# Tuning a minibinder against a ParE-like toxin

The target, a ParE-like toxin from an Algoriphagus type II ParDE toxin-antitoxin system: MAERERFKVILTRSSILRFKDEIFPYLLDNFTAKRVLEIEEELFEKVDSLEFFPYRSTREASLIDDPKEFRFLLYQASQKFELKILFYIDELEKKVYVTDFFHTLKDPSKIKSN

The starting binder, 90 residues long: MEEPNPEHNKFSPKEKKVFNEIPEDKISDGDLLKALKKMRDITKEEIEEFKKIAAENPEEGSREKRILIKLNFREELLSSLIEKLEKKMQ

A model of the two together, with the target as the first chain:
């Protein structure tokens, strides 16, 4: 419908830095080049999906008292790699702010005793 | 209409063609390097095109600015993959 809400989706500086500083190195160490490129594309498809129906998402329990009312989407690339895409919604401005990409699972095979 | 398939339309047509040439299993390091460099060249061209578009639409959160952010991430990722592979091949 023409009145269906379309949100602008903003990647905050903190989310961009998390991606570059933590997510990229993890991908390069744990996946083939082809999978790395696929994962990057799939992550951005998830982010883009917040343009519509951002309230479909679950409230972030660890931030339940935060007045921004943080929410998340899950993206899972493998049994060992899952990200929370953390965001909040500014309903008045029709904006979604993606603030973090949080790695929720540890890869047991990546835990170095070596 | 208005509901594209988001999973299948994220790579540009040029990038998708090169990406699909990379097999799931075995590829020589030389062939992989060639494909990654070709993708990086395409991505750099797209960055230049979208810089102009994003400059004309400076609103934060616009589709155009988000695409530019994604393309910059892809270029960095490709450069890192290329560097890692070149180091391995030495």

The site combined a hydrophobic surface (target F19, F24, L28, L37, F44) with an acidic stretch (E40, E41, D48, E51). The binder's third helix ran along both, while its first helix and neighbouring loops met target K34, L37 and E41. Every structure and binding outcome here was computed, not measured.

Mutations always refer to the binder, and each candidate was built on the current lead, initially the starting design.

## Candidate 1

I22L+R63G+R74F+E76D was predicted to weaken binding sharply. No reliable pose emerged. Binder R63 and R74 had formed salt bridges with target E51 and E40/E41, which neither glycine nor phenylalanine can make, so lost charge pairing may have contributed.

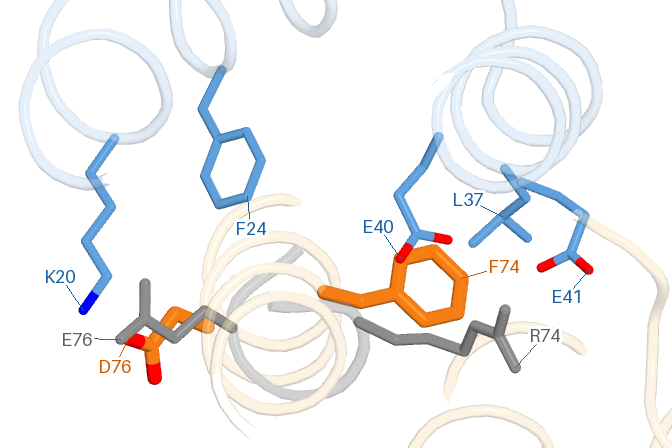
R74F and E76D overlaid on the earlier pose near target K20, E40 and E41, with old side chains gray, new ones orange and target residues blue. Dashes in these pictures mark polar contacts in a single prediction; the description keeps to bonds found in a majority of the models.

## Candidate 2

F19H+L77K+L78I+L81Y also greatly weakened predicted binding. The complex could not be modelled confidently. All four original residues had made hydrophobic contacts, and charged lysine probably suited target F24 and V36 poorly.

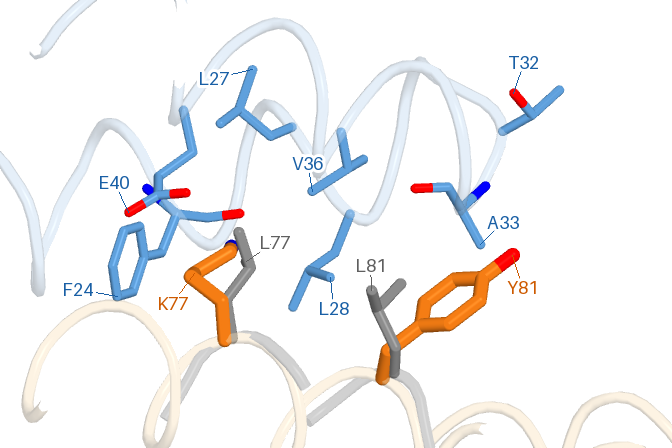
L77K and L81Y overlaid on the earlier pose near target F24, L28 and V36.

## Candidate 3

L36V+R66A was predicted to weaken binding. Binder R66 had hydrogen-bonded to target V9's backbone and paired with D48 and E51, whereas alanine made no lasting contact. Binder position 36 also let go of target A33, so either loss could have mattered.

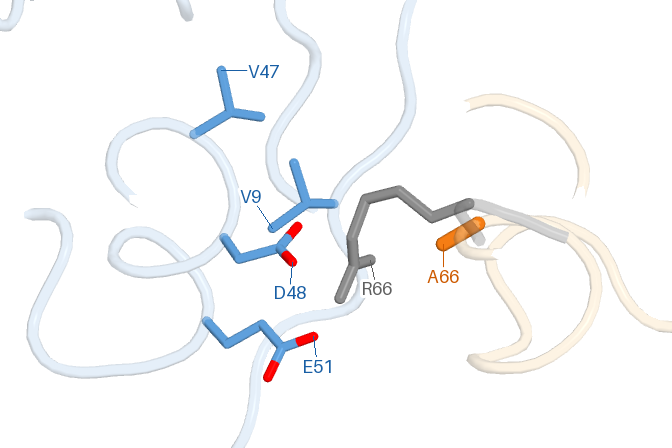
R66A beside target V9, D48 and E51.

## Candidate 4

With P6K+F11T+F19L+R66K, predicted binding fell steeply. Binder K66 kept both salt bridges but lost target V9. Threonine gave up binder F11's contacts with target L37 and E41, and binder L19 no longer reached target E38. The smaller side chains may have left this patch underfilled.

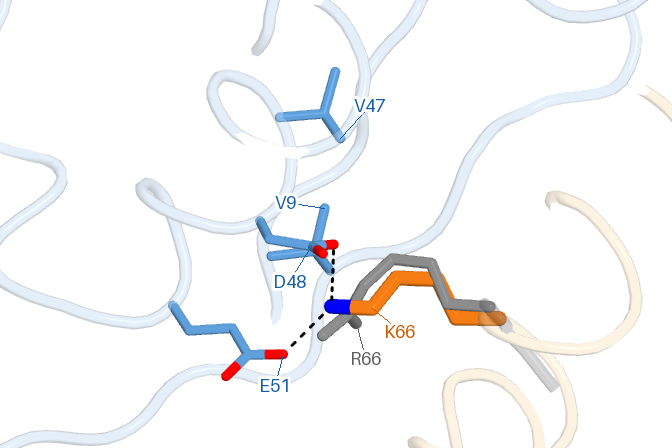
R66K beside target V9, D48 and E51.

## Candidate 5

R74K+E76Y+L78F+S80V was predicted to weaken binding substantially. Binder position 74 lost its salt bridges to target E40 and E41, and position 76 its bridge to target K20. New packing against target L37 and F24 apparently did not compensate.

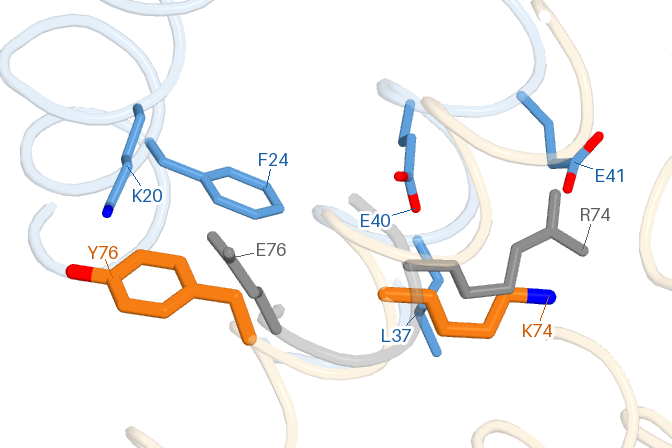
R74K and E76Y near target K20, F24, E40 and E41.

## Candidate 6

N20D+K70N was predicted to strengthen binding and became the current lead. Binder position 70 traded a salt bridge with target E41, and packing on F44, for a hydrogen bond to D48. Binder N9 picked up target F44 and E41's backbone, while binder D20 only grazed target K34. The shorter asparagine may have made room for binder N9, though neither mutation was tested alone.

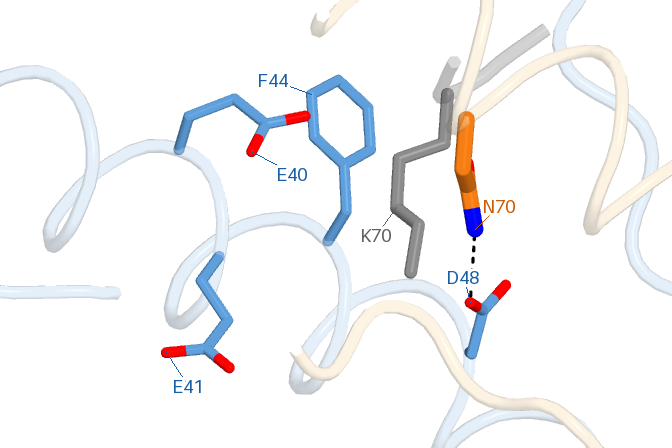
K70N among target E41, F44 and D48.

## Candidate 7

F19M+L32I brought a large drop in predicted binding. The binder's phenylalanine had rested against target K34, L37 and E38. Methionine packed only against L37, adding a backbone hydrogen bond to K34, and binder I32 scarcely reached target A33. A broad ring may cover this surface better than a flexible chain.

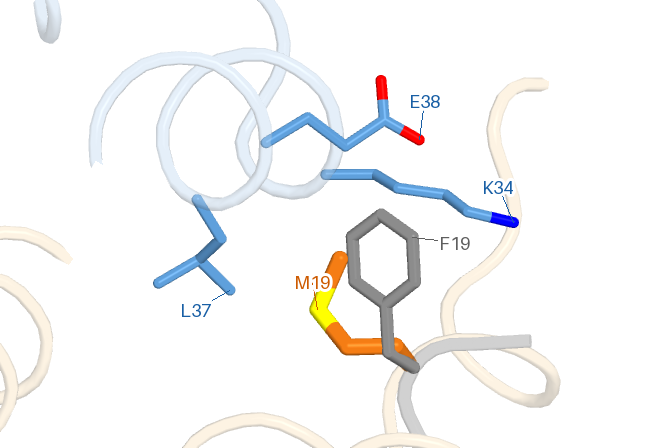
F19M against target K34, L37 and E38.

## Candidate 8

M1L+N9Y+E24W+L77Y was predicted to make binding much weaker. The three new aromatics all found contacts, including binder Y77 with target F24, L37 and E40, but the binder sat differently. The added bulk may not have fitted the previous arrangement.

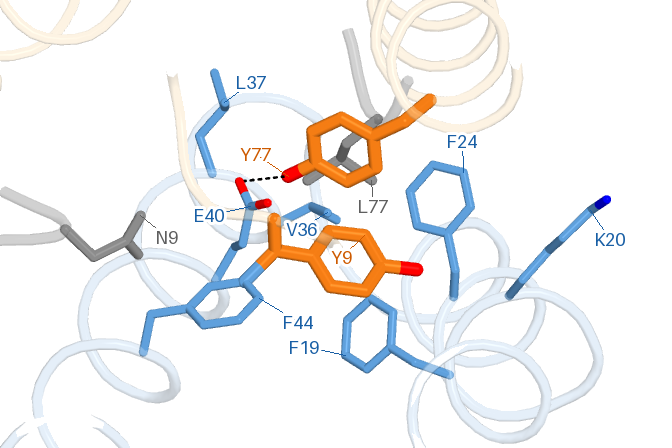
L77Y and N9Y near target F19, F24, E40 and F44.

## Candidate 9

For R74H+L77F, the prediction was far weaker binding. There was no trustworthy pose to inspect. Histidine, shorter and mostly neutral, would struggle to replace binder R74's salt bridge with target E40, and phenylalanine may have crowded target F24 and V36.

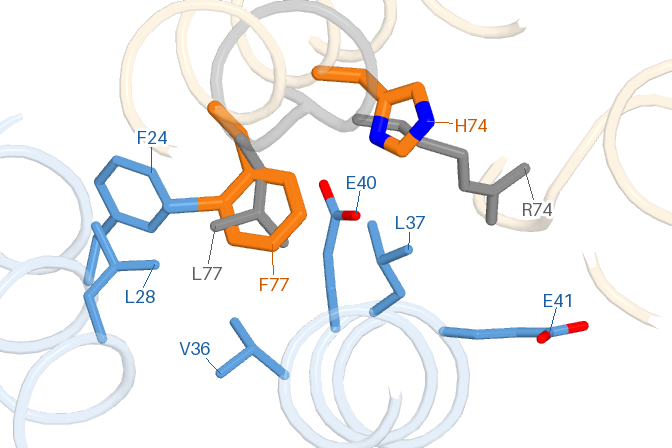
L77F and R74H near target F24, V36 and E40.

## Candidate 10

A35L+S62D+F73L+S80L strengthened predicted binding and took over as the current lead. Binder D62 paired with target K8, replacing binder E59, and binder position 80 moved its contact from target L28 to F24. Binder L73 kept target F19, K20, F24 and F44 but released L11 and I16, while binder L35 made no steady contact.

Binder R66 and R74 also gained hydrogen bonds involving backbone, with target V9 and E40 respectively. The helix may have seated better, though no single mutation could take the credit.

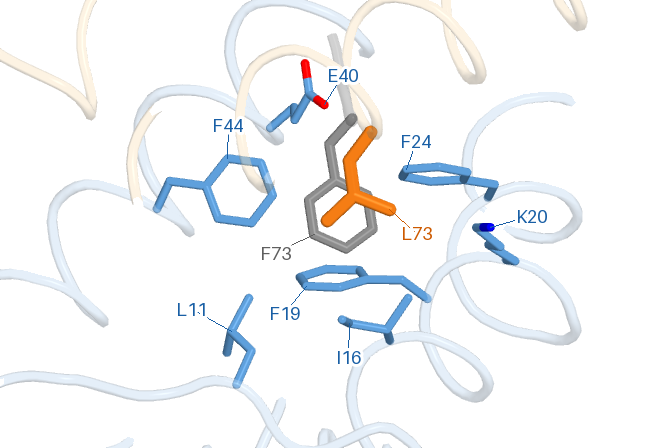
F73L among target I16, F19, F24 and F44.

## Candidate 11

I22S+E24D+I69Y+L73M was predicted to weaken binding severely. Its placement was too uncertain to reveal a cause. The mutations disturbed two areas at once: binder I22 and E24 had held target K34, while binder I69 and L73 had covered the hydrophobic surface from target I16 to F44.

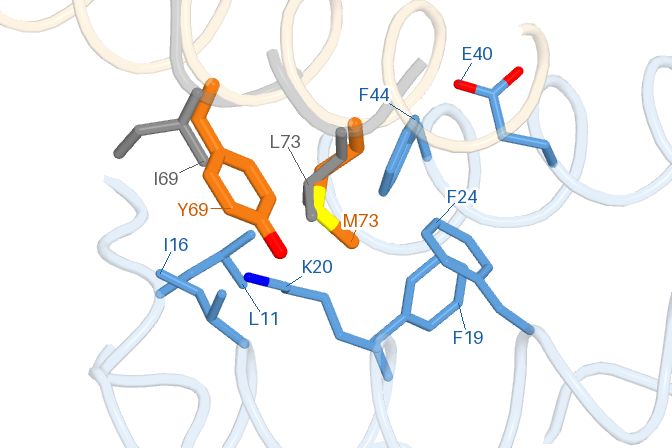
L73M and I69Y near target I16, F19 and F44.

## Candidate 12

Predicted binding was much weaker with F11L+M39K+L78F+K84I. No dependable pose was found. Binder F11 and L78 had both packed against target L37, and binder K84 had hydrogen-bonded to target L28's backbone, which an isoleucine side chain cannot do.

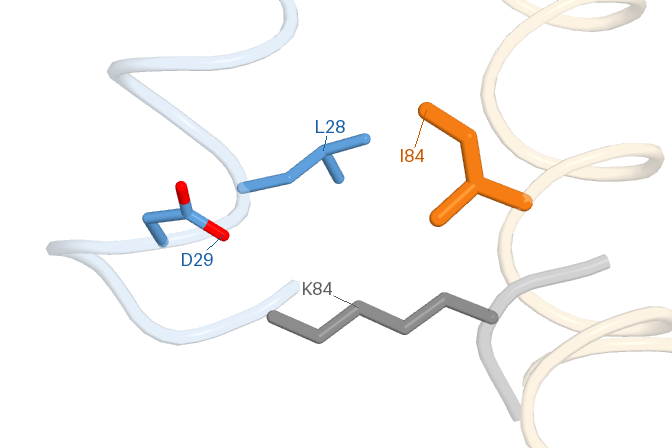
K84I beside target L28 and D29.

## Candidate 13

L36V+R66K was predicted to weaken binding. Binder R66 had engaged target V9, L11 and D48, but lysine only paired with E51. Arginine's branched tip can bridge several partners, a plausible advantage here. However, binder V36 also lost a faint contact with target L37.

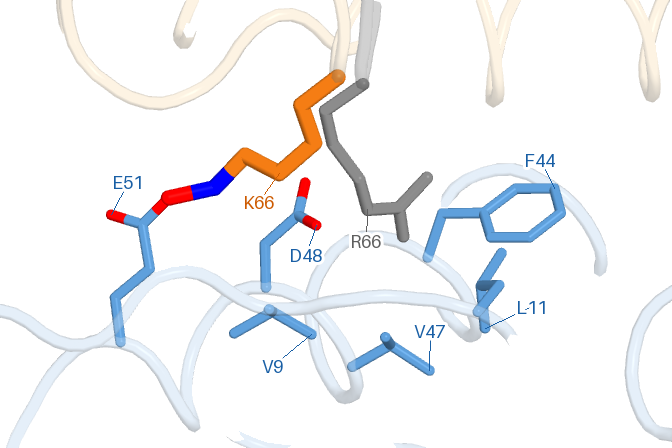
R66K near target V9, L11, D48 and E51.

## Candidate 14

I27L+L73F weakened predicted binding. The restored phenylalanine regained target L11 and I16, yet binder R66 and R74 lost their hydrogen bonds to target V9 and E40. Binder position 27 had no steady contact either way, which suggested, without proving, that leucine at 73 let the helix sit better.

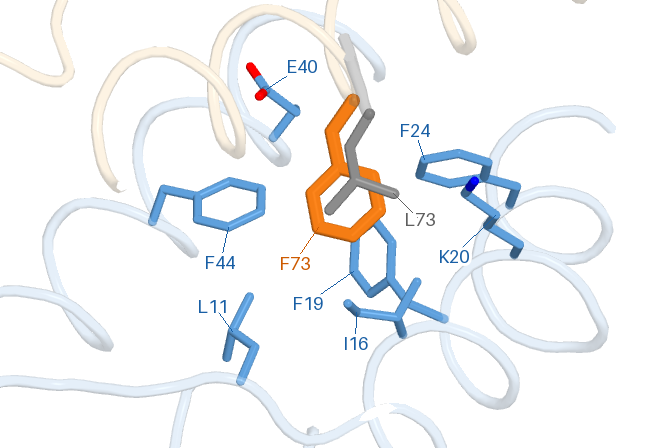
L73F among target L11, I16, F24 and F44.

## Candidate 15

E24D+I69P+L73D+R74G was predicted to weaken binding drastically. The binder could not be placed reliably. Proline and glycine tend to destabilize helices, aspartate at 73 would face the target's aromatic rings, and glycine at 74 could not pair with target E40.

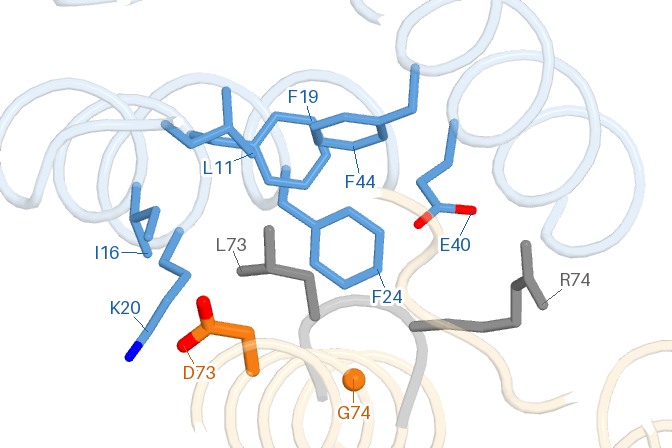
L73D and R74G near target F19, F24, E40 and F44.

## Candidate 16

F11Y+P23N+L77W+K84L caused a steep decline in predicted binding. The pose was again unresolved. Tryptophan may have been too large for binder L77's place against target F24, V36 and E40, and leucine at 84 lacked lysine's hydrogen-bonding tip.

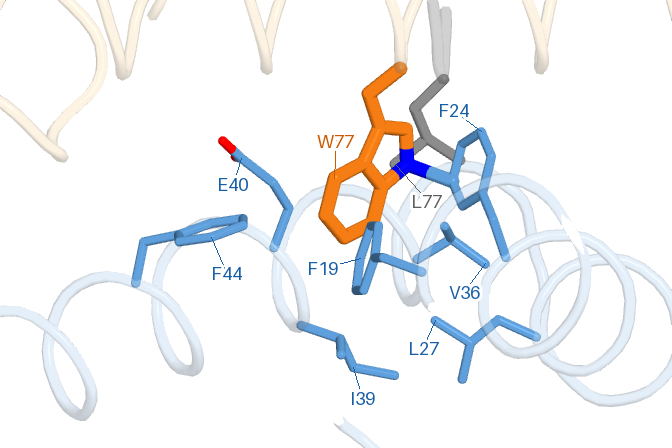
L77W near target F24, V36 and E40.

## What this target wants

Candidate 10 was the best design, carrying N20D+A35L+S62D+K70N+F73L+S80L relative to the start, with a confidently predicted interface.

Its sequence: MEEPNPEHNKFSPKEKKVFDEIPEDKISDGDLLKLLKKMRDITKEEIEEFKKIAAENPEEGDREKRILINLNLREELLSLLIEKLEKKMQ

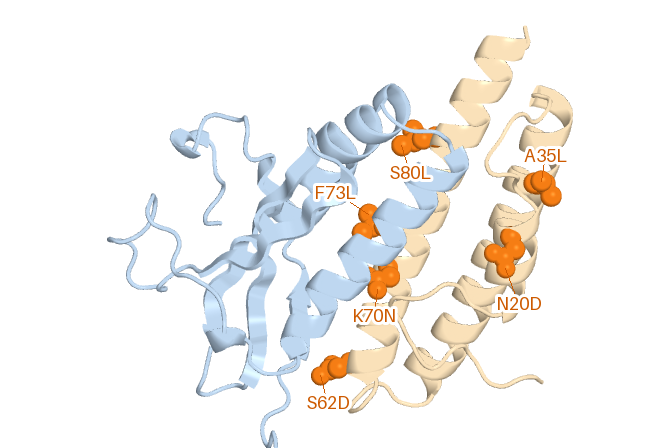
The final complex, with the target pale blue, the binder pale orange and side chains that differ from the start as orange spheres.

Because mutations came in groups, the preferences at single positions are inferences. The predictions favor a third helix lined with moderately sized hydrophobic residues: binder I69, L73, L77, L78, L80 and L81, covering target I16, F19, F24, L28, V36, L37 and F44. Outside that helix, they favor phenylalanines at binder 11 and 19 against target L37, with binder I22 and E24 holding target K34.

Around this core, they favor matched polar partners: binder R66 and R74 for target D48 and E40, binder D62 and E76 for target K8 and K20, and binder K84 for target L28's backbone. A small, neutral asparagine suited binder position 70.

They argue against aromatics or lysine at binder 77, charge at 73, helix breakers in the third helix, and replacing arginine 66 or 74, even with lysine.